Side-chain changes in a minibinder against an AbrB family transcriptional regulator

The target is an AbrB family transcriptional regulator from Thermoprotei.

Target sequence: MYNLDMASGISRVRRVRRSMVITKLPYVTKIYINYQVLIPASLVKALNIENVWYADITIEYFGQEITLERVKLLRTRNTASRQFTIPKEVREKYGIKPLDEIKIKAIVPVE

Starting binder sequence: DVEKRMLKAIKDYIKEKGYNKEESKEMMLIGESLIPMAQDMAIADNLSDDEQFDAFLEFLDQLDQ

Predicted starting complex, target first:
């Protein structure tokens, strides 16, 4: 049994660009000038954290693993994206600068 | 275009807050540096220009926090 139509070249069917959909940790991103970090909407949804206000966030910065305790997940209307700010004590302790790369390794909801 | 709208919004924000001349210069630089954040969010989340602009306005409002 065979289907000749399968050889007809419908292969142009939607190749979703996987680099455009971020659904897993770790997630490599950058720190903006205001010391904020974006968590894209696709990742927020994949982690099921849309209803989370505070989290412990583990990052890697130049090979150092740092846990940010009970940071607020800031909301933006019209999207499920979240932002968090690197606390002043942490950025001073580790010399964290805007525009540097970080790797988000874990986001753990807290109260 | 949405970038021009964001630049105007920074100027309106500065005027509304009543910053002095030196403060206004600093706030203009800070506001301008938030534009890439709105652009990156729009790309990542597939936001329209209006949605990007709304996000940018929220970033400006956060500066009061």
């Amino acid at each position: 049994m065979y289907n000749l139509d399968m050889a007809s070249g419908i292969s142009r069917v939607r190749r979703v660009r996987r680099s455009m959909v971020i659904t897993k940790l770790p997630y490599v991103t950058k720190i903006y000038i205001n010391y904020q970090v974006l968590i894209p909407a696709s990742l927020v949804k994949a982690l099921n954290i849309e209803n989370v206000w505070y989290a412990d966030i583990t990052i890697e910065y130049f090979g150092q693993e740092i846990t940010l305790e009970r940071v607020k997940l800031l909301r933006t209307r019209n999207t499920a994206s979240r932002q968090f700010t690197i606390p002043k004590e942490v950025r001073e302790k580790y010399g964290i600068k805007p525009l540097d790369e970080i790797k988000i390794k874990a986001i753990v909801p807290v109260e | 275009d949405v970038e021009k709208r964001m630049l105007k919004a920074i100027k309106d924000y500065i005027k509304e807050k009543g910053y002095n001349k030196e403060e206004s210069k600093e706030m203009m630089l800070i506001g301008e540096s938030l534009i890439p954040m709105a652009q990156d969010m729009a790309i990542a989340d597939n936001l329209s220009d209006d949605e990007q602009f709304d996000a940018f306005l929220e970033f400006l409002d956060q500066l009061d926090q």

None of these binders has been made or assayed, and all structures and effects on binding are computed predictions.

The first mutant, D45N, is a far poorer predicted binder than the starting sequence, which remains the working design. Asp45, in the binder's second helix, rests against target Ala41 and hydrogen-bonds to its backbone and to target Thr79 and Ser81. With asparagine, no reliable binding mode emerges. The two side chains are nearly the same size, which suggests that these donors need a charged carboxylate, with both oxygens able to accept hydrogen bonds.

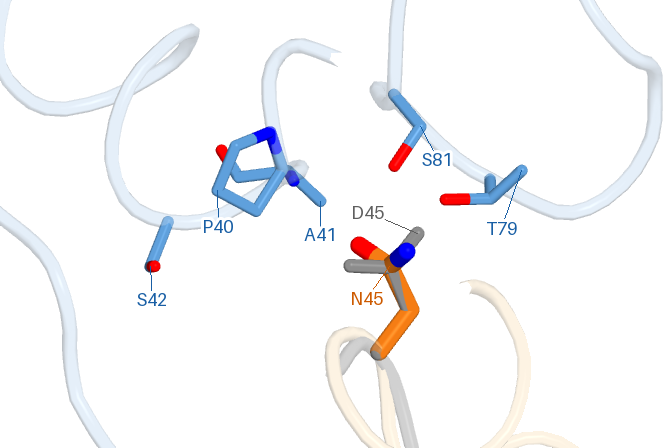
D45N is overlaid on the earlier pose, with the old side chain gray, the new one orange, and target residues including Ala41, Thr79 and Ser81 blue. In every panel, a dashed line is a polar contact in that particular model; the text follows the consensus of the predictions, so the two can differ.

Combining M37L with D45N also comes out far behind in the prediction. Binder Met37, in the second helix, normally lies across target Tyr32, Gln36, Leu38 and Gln83. The mutant cannot be placed with confidence, but D45N alone has that effect, so little is learned about leucine.

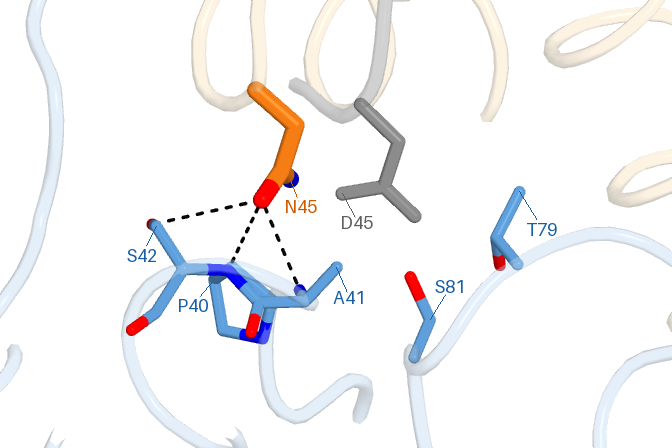
D45N is shown with target Ala41, Thr79 and Ser81.

D45Y is predicted to weaken binding greatly. The complex becomes uncertain, plausibly because a bulky, neutral ring cannot reproduce aspartate's compact set of hydrogen bonds.

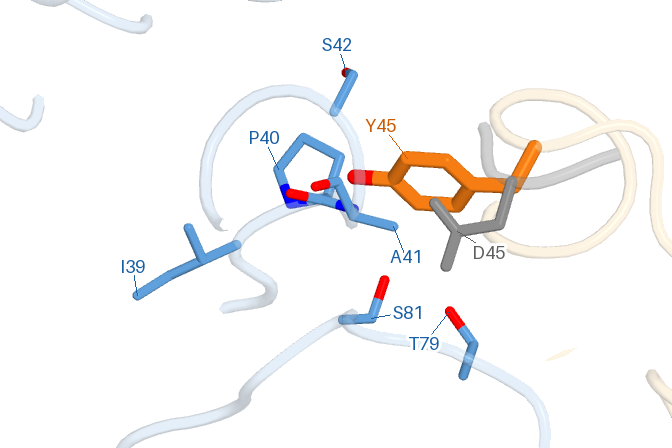
D45Y is overlaid on the earlier pose beside target Ala41, Thr79 and Ser81.

The mutant carrying L34S and F59H is a much poorer predicted binder. In the working design, Leu34 of the second helix touches target Asn34, while Phe59 of the third only grazes target Thr76 and Gln83. Making both more polar may disturb the binder's own packing, although there is no dependable model of the complex to show this.

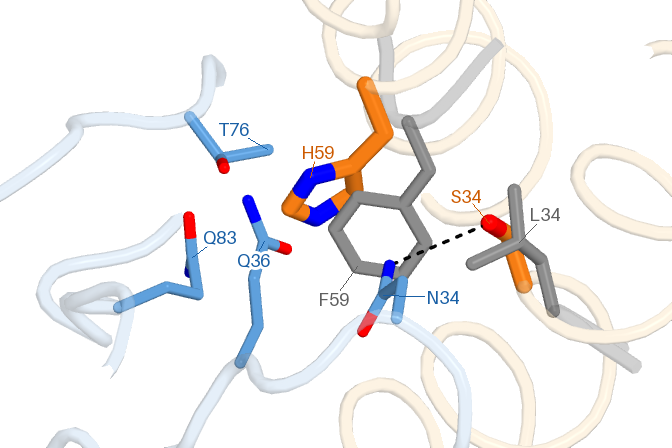
F59H and L34S appear with target Asn34, Gln36, Thr76 and Gln83.

Together, I43Q and L47F fall far behind in the prediction. Binder Ile43, in the second helix, has no consistent target contact, and Leu47, in the following loop, just brushes target Asn78 and Thr79. Such sparse contacts do not explain why the mutant lacks a well-defined position.

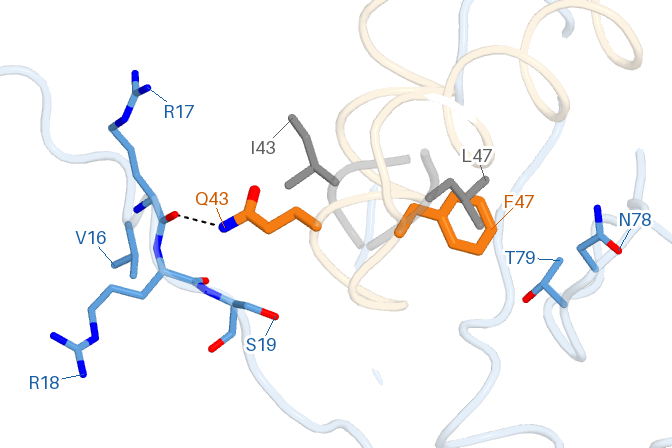
I43Q and L47F are shown with target Arg17, Asn78 and Thr79.

D54Y with F59L, both in the third helix, is predicted to weaken binding sharply. Binder Asp54 scarcely reaches target Asn78, and binder Phe59 is similarly peripheral. The mutant has no trustworthy placement, and neither change can be singled out as the cause.

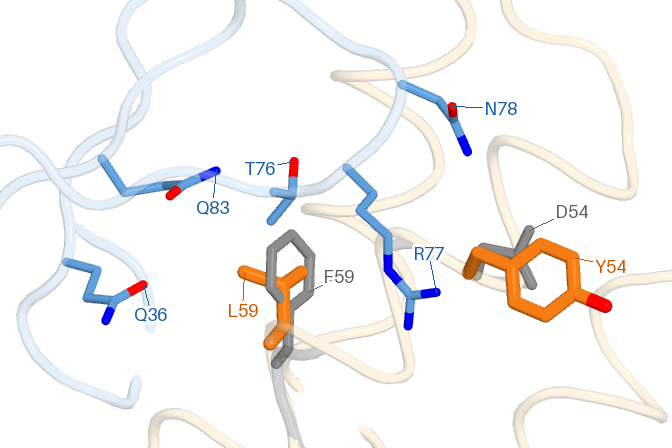
F59L and D54Y appear with target Thr76, Asn78 and Gln83.

Pairing L47Q with E58D gives a poorer predicted binder. Binder Gln47 stays as marginal as leucine. In the third helix, Asp58 keeps the contacts of Glu58, packing against target Thr76 and Arg77 and forming a salt bridge and a backbone hydrogen bond with the arginine. Elsewhere this helix gains contacts, while binder Leu34, Met41 and Asp45 lose their packing against target Asn34, Thr76 and Ala41, respectively. The shorter acid may draw one helix inward at the other's expense.

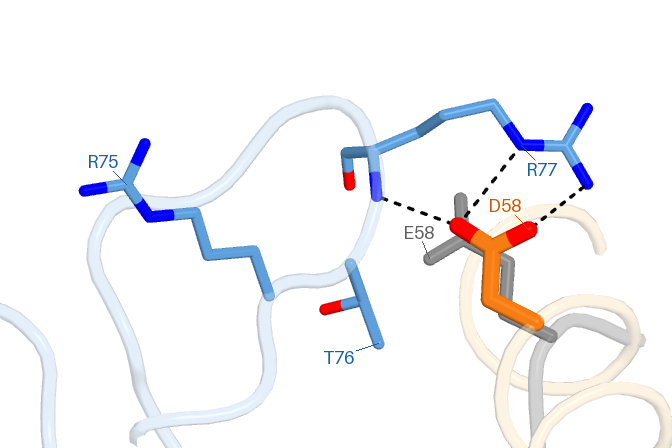
E58D is shown beside target Arg75, Thr76 and Arg77.

The prediction puts M37S with L47F far behind the working design. Serine is too short to cover the target surface around Tyr32 and Leu38 as methionine does, which could explain the loss of a clear binding mode. However, L47F also occurs in an earlier unfavorable pair and may contribute.

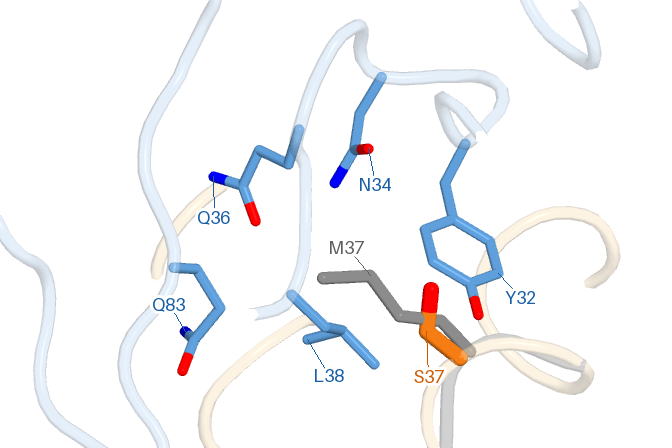
M37S is overlaid on the earlier pose among target Tyr32, Gln36, Leu38 and Gln83.

L34S combined with E51H is predicted to weaken binding. The changes replace the leucine touching target Asn34 and a third-helix glutamate lying against target Asn78, and the new contacts are uncertain. The setback is smaller than with L34S and F59H, hinting that histidine at binder position 59 carries a cost of its own.

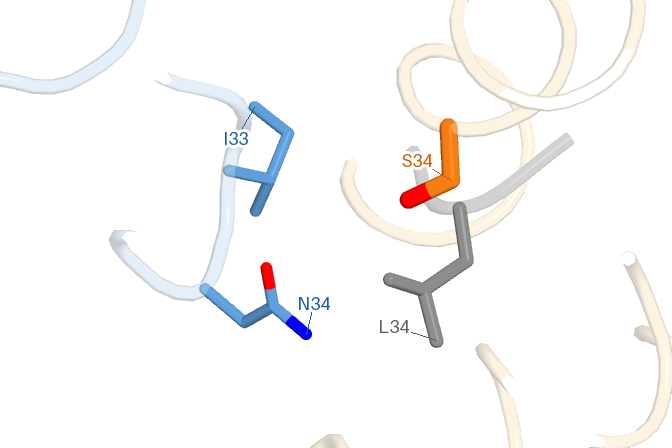
L34S appears next to target Ile33 and Asn34.

D45S with E58Y yields a far poorer predicted binder. Serine probably cannot span the hydrogen-bond partners of binder Asp45, and tyrosine cannot form a salt bridge with target Arg77. With both acids gone, no convincing complex is found.

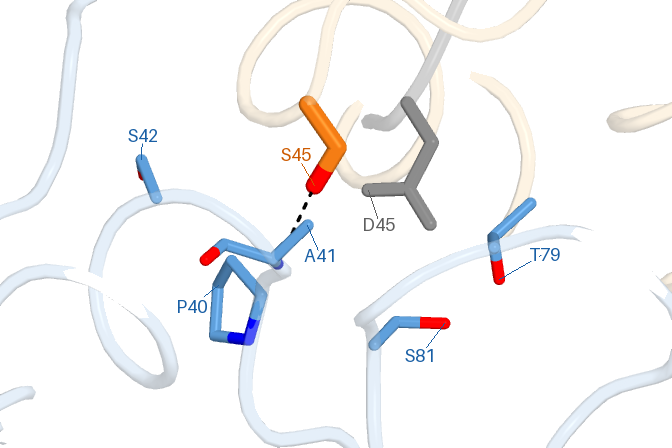
D45S is shown with target Ala41, Thr79 and Ser81.

D45V with A55T likewise comes out far behind in the prediction. Binder Ala55, in the third helix, only skims target Thr76. Valine, whose side chain cannot hydrogen-bond, is the likelier reason for the uncertain placement, though the changes are not separated.

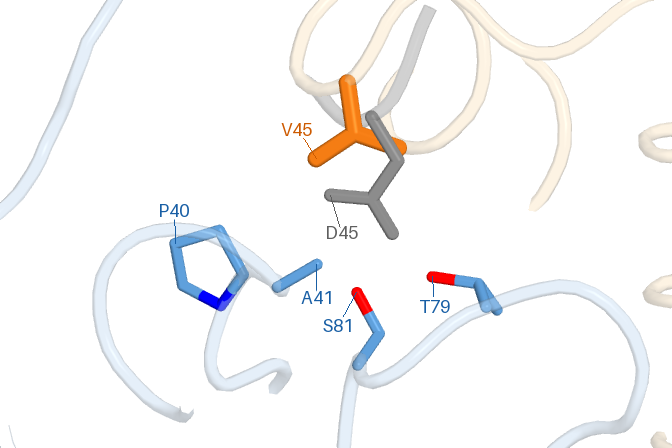
D45V is overlaid on the earlier pose near target Ala41, Thr79 and Ser81.

The mutant carrying Y13F and A44L is a better predicted binder and becomes the working design. Position 13, in the binder's first helix, makes no lasting target contact with either ring. In the second helix, Ala44 hardly reaches target Pro40, whereas Leu44 packs against it. Covering the nonpolar proline ring is a plausible source of the gain, although Y13F may help indirectly.

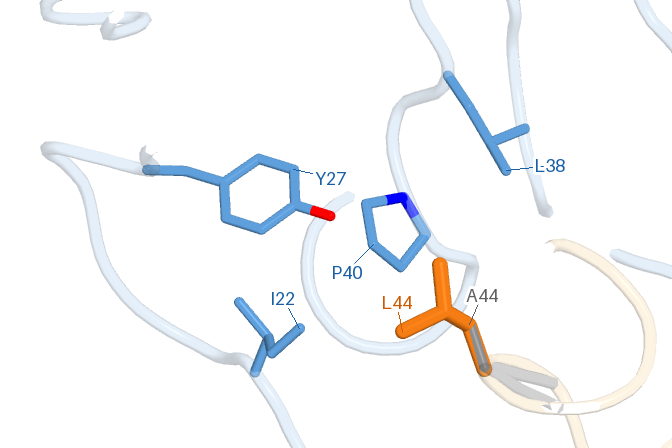
A44L is shown with target Ile22, Tyr27, Leu38 and Pro40.

On this new background, L34E with D45F is predicted to weaken binding severely. Glutamate puts a charge where leucine meets target Asn34, and phenylalanine offers no hydrogen bonds to target Ala41, Thr79 or Ser81. As with the earlier replacements of binder Asp45, the binding mode is unresolved.

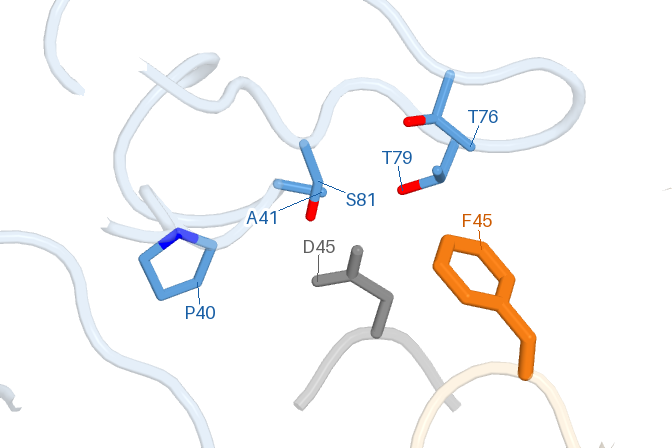
D45F is overlaid on the earlier pose beside target Ala41, Thr79 and Ser81.

E26K with P36D, both in the second helix, comes out ahead in the prediction, and both changes are kept. Binder residue 26 has no stable target contact before or after. Binder Pro36 only brushes target Tyr32, but Asp36 packs against it and joins binder Asp40 in forming salt bridges to target Lys30. Binder Ser33 gains a hydrogen bond to the backbone of target Ile33, while binder Leu34 and Asp40 lose packing contacts. The added charge pair may account for the gain, as may removing a proline from a helix, but a share for E26K cannot be excluded.

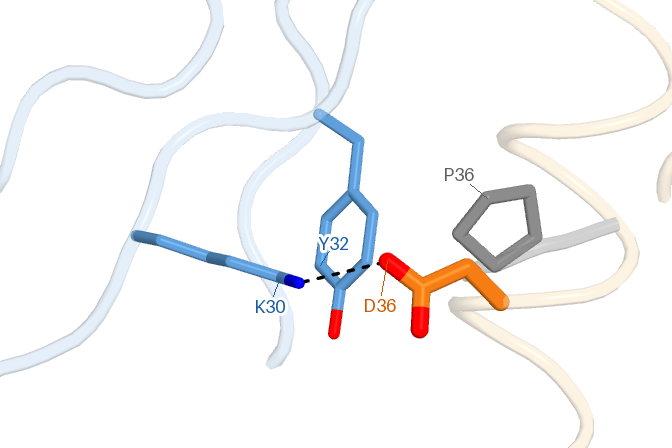
P36D appears beside target Lys30 and Tyr32.

L29I with L47R is a poorer predicted binder, and neither change is kept. Binder position 29, in the second helix, only skims target Ile33 with either side chain. Binder Arg47 packs against target Thr79, which leucine hardly reaches, but binder Asp45 loses its hydrogen bond to target Ser81 and binder Glu51 leaves target Asn78. The long, positive side chain may disturb these nearby acids.

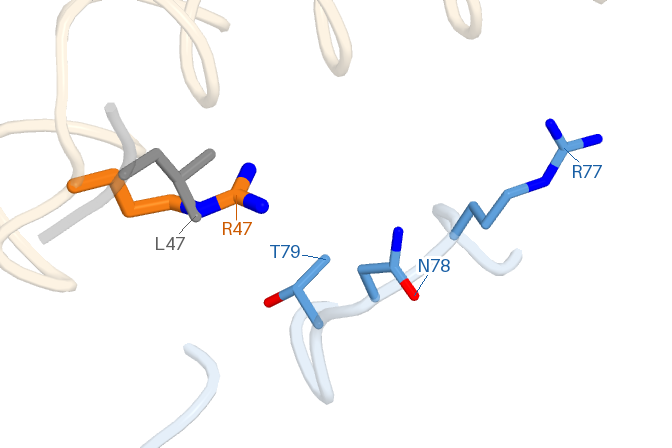
L47R is shown with target Arg77, Asn78 and Thr79.

F59M alone is predicted to strengthen binding and enters the working design. Methionine touches target Thr76 and Gln83 as lightly as phenylalanine does. The differences lie elsewhere: binder Ser33 now packs against target Asn34 and hydrogen-bonds to its backbone and side chain, while binder Met41 loses contact with target Ser81. The more flexible side chain may let the second helix settle differently.

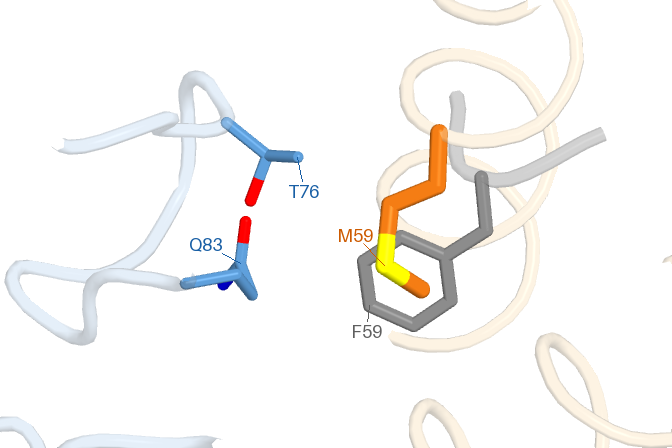
F59M is shown with target Thr76 and Gln83.

N46G with L63N leaves predicted binding essentially unchanged, and neither is retained. Binder positions 46, in the loop, and 63, in the third helix, make no persistent target contact in either form, consistent with this tolerance.

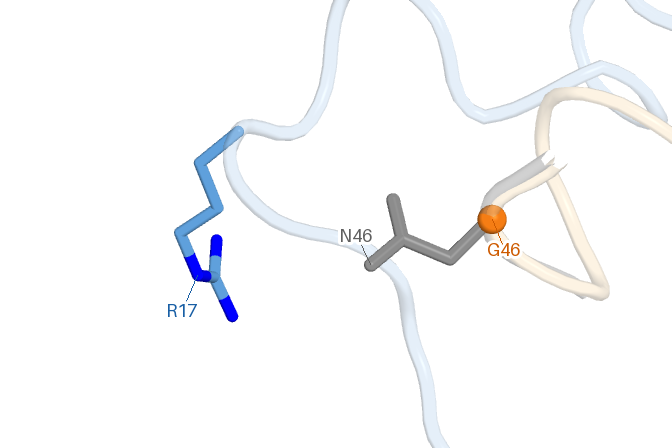
N46G is shown with target Arg17.

Combining S33N with M59I gives a far poorer predicted binder. Binder Asn33 still touches target Ile33 but loses serine's hydrogen bonds to it and to target Asn34, which binder Ile59 now grazes. Despite new contacts from binder Leu34 and Gln62, binder Met37 loses target Gln36 and Leu38, and binder Asp36 leaves target Tyr32. The larger asparagine or the branched isoleucine may unseat the second helix.

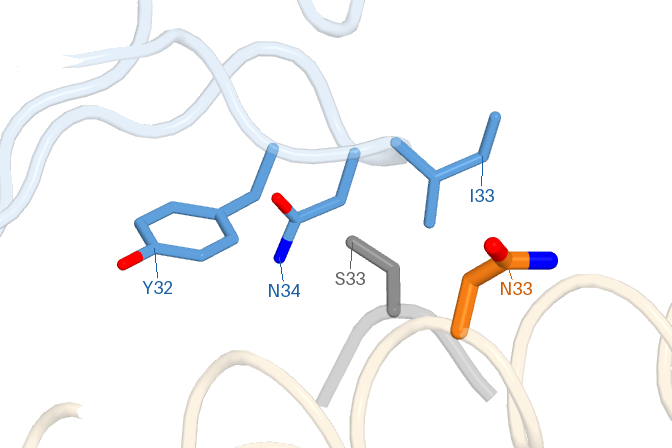
S33N appears with target Tyr32, Ile33 and Asn34.

D45W with E51N is predicted to weaken binding greatly, leaving no credible model of the complex. Tryptophan's large ring cannot accept hydrogen bonds as aspartate does, which probably matters more than replacing the glutamate beside target Asn78.

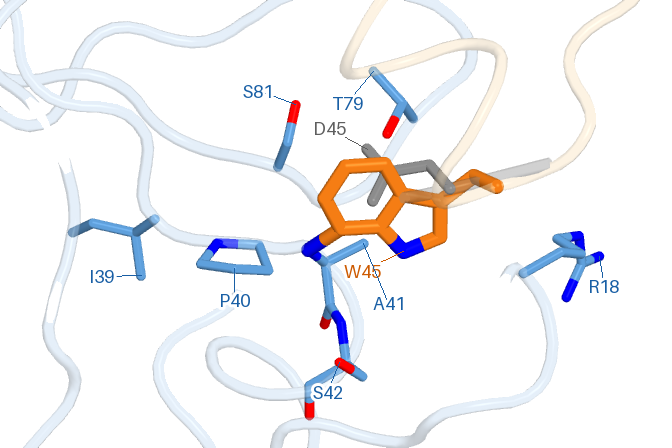
D45W is shown with target Ala41, Thr79 and Ser81.

The best design carries Y13F, E26K, P36D, A44L and F59M. It is a far better predicted binder than the starting sequence, and its interface is modelled with confidence.

Final binder sequence: DVEKRMLKAIKDFIKEKGYNKEESKKMMLIGESLIDMAQDMAILDNLSDDEQFDAFLEMLDQLDQ

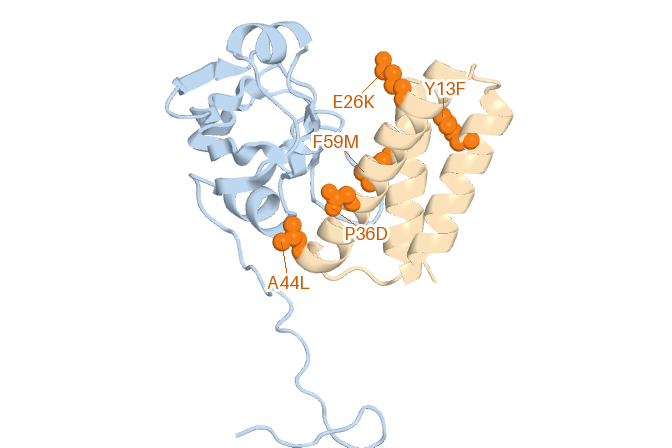
The whole final complex is shown with the target pale blue, the binder pale orange, and side chains that differ from the start as orange spheres.

The predictions favor an interface carried mainly by the binder's second helix. The clearest preference is for aspartate at 45, facing target Ala41, Thr79 and Ser81, where even asparagine is no substitute. The favored helix also has a small hydroxyl side chain at 33 for target Ile33 and Asn34, acids at 36 and 40 for target Lys30, and sizeable nonpolar side chains at 37, 41 and 44 over target Tyr32, Leu38 and Pro40. In the third helix, the predictions favor glutamate at 58, paired with target Arg77, and flexible methionine at 59. Above all, they argue against replacing Asp45. Less firmly, since these changes appear only in pairs, they disfavor enlarging Ser33, making Leu34 polar, shortening Met37 or Glu58, replacing Leu47, and placing a branched or polar side chain at binder position 59.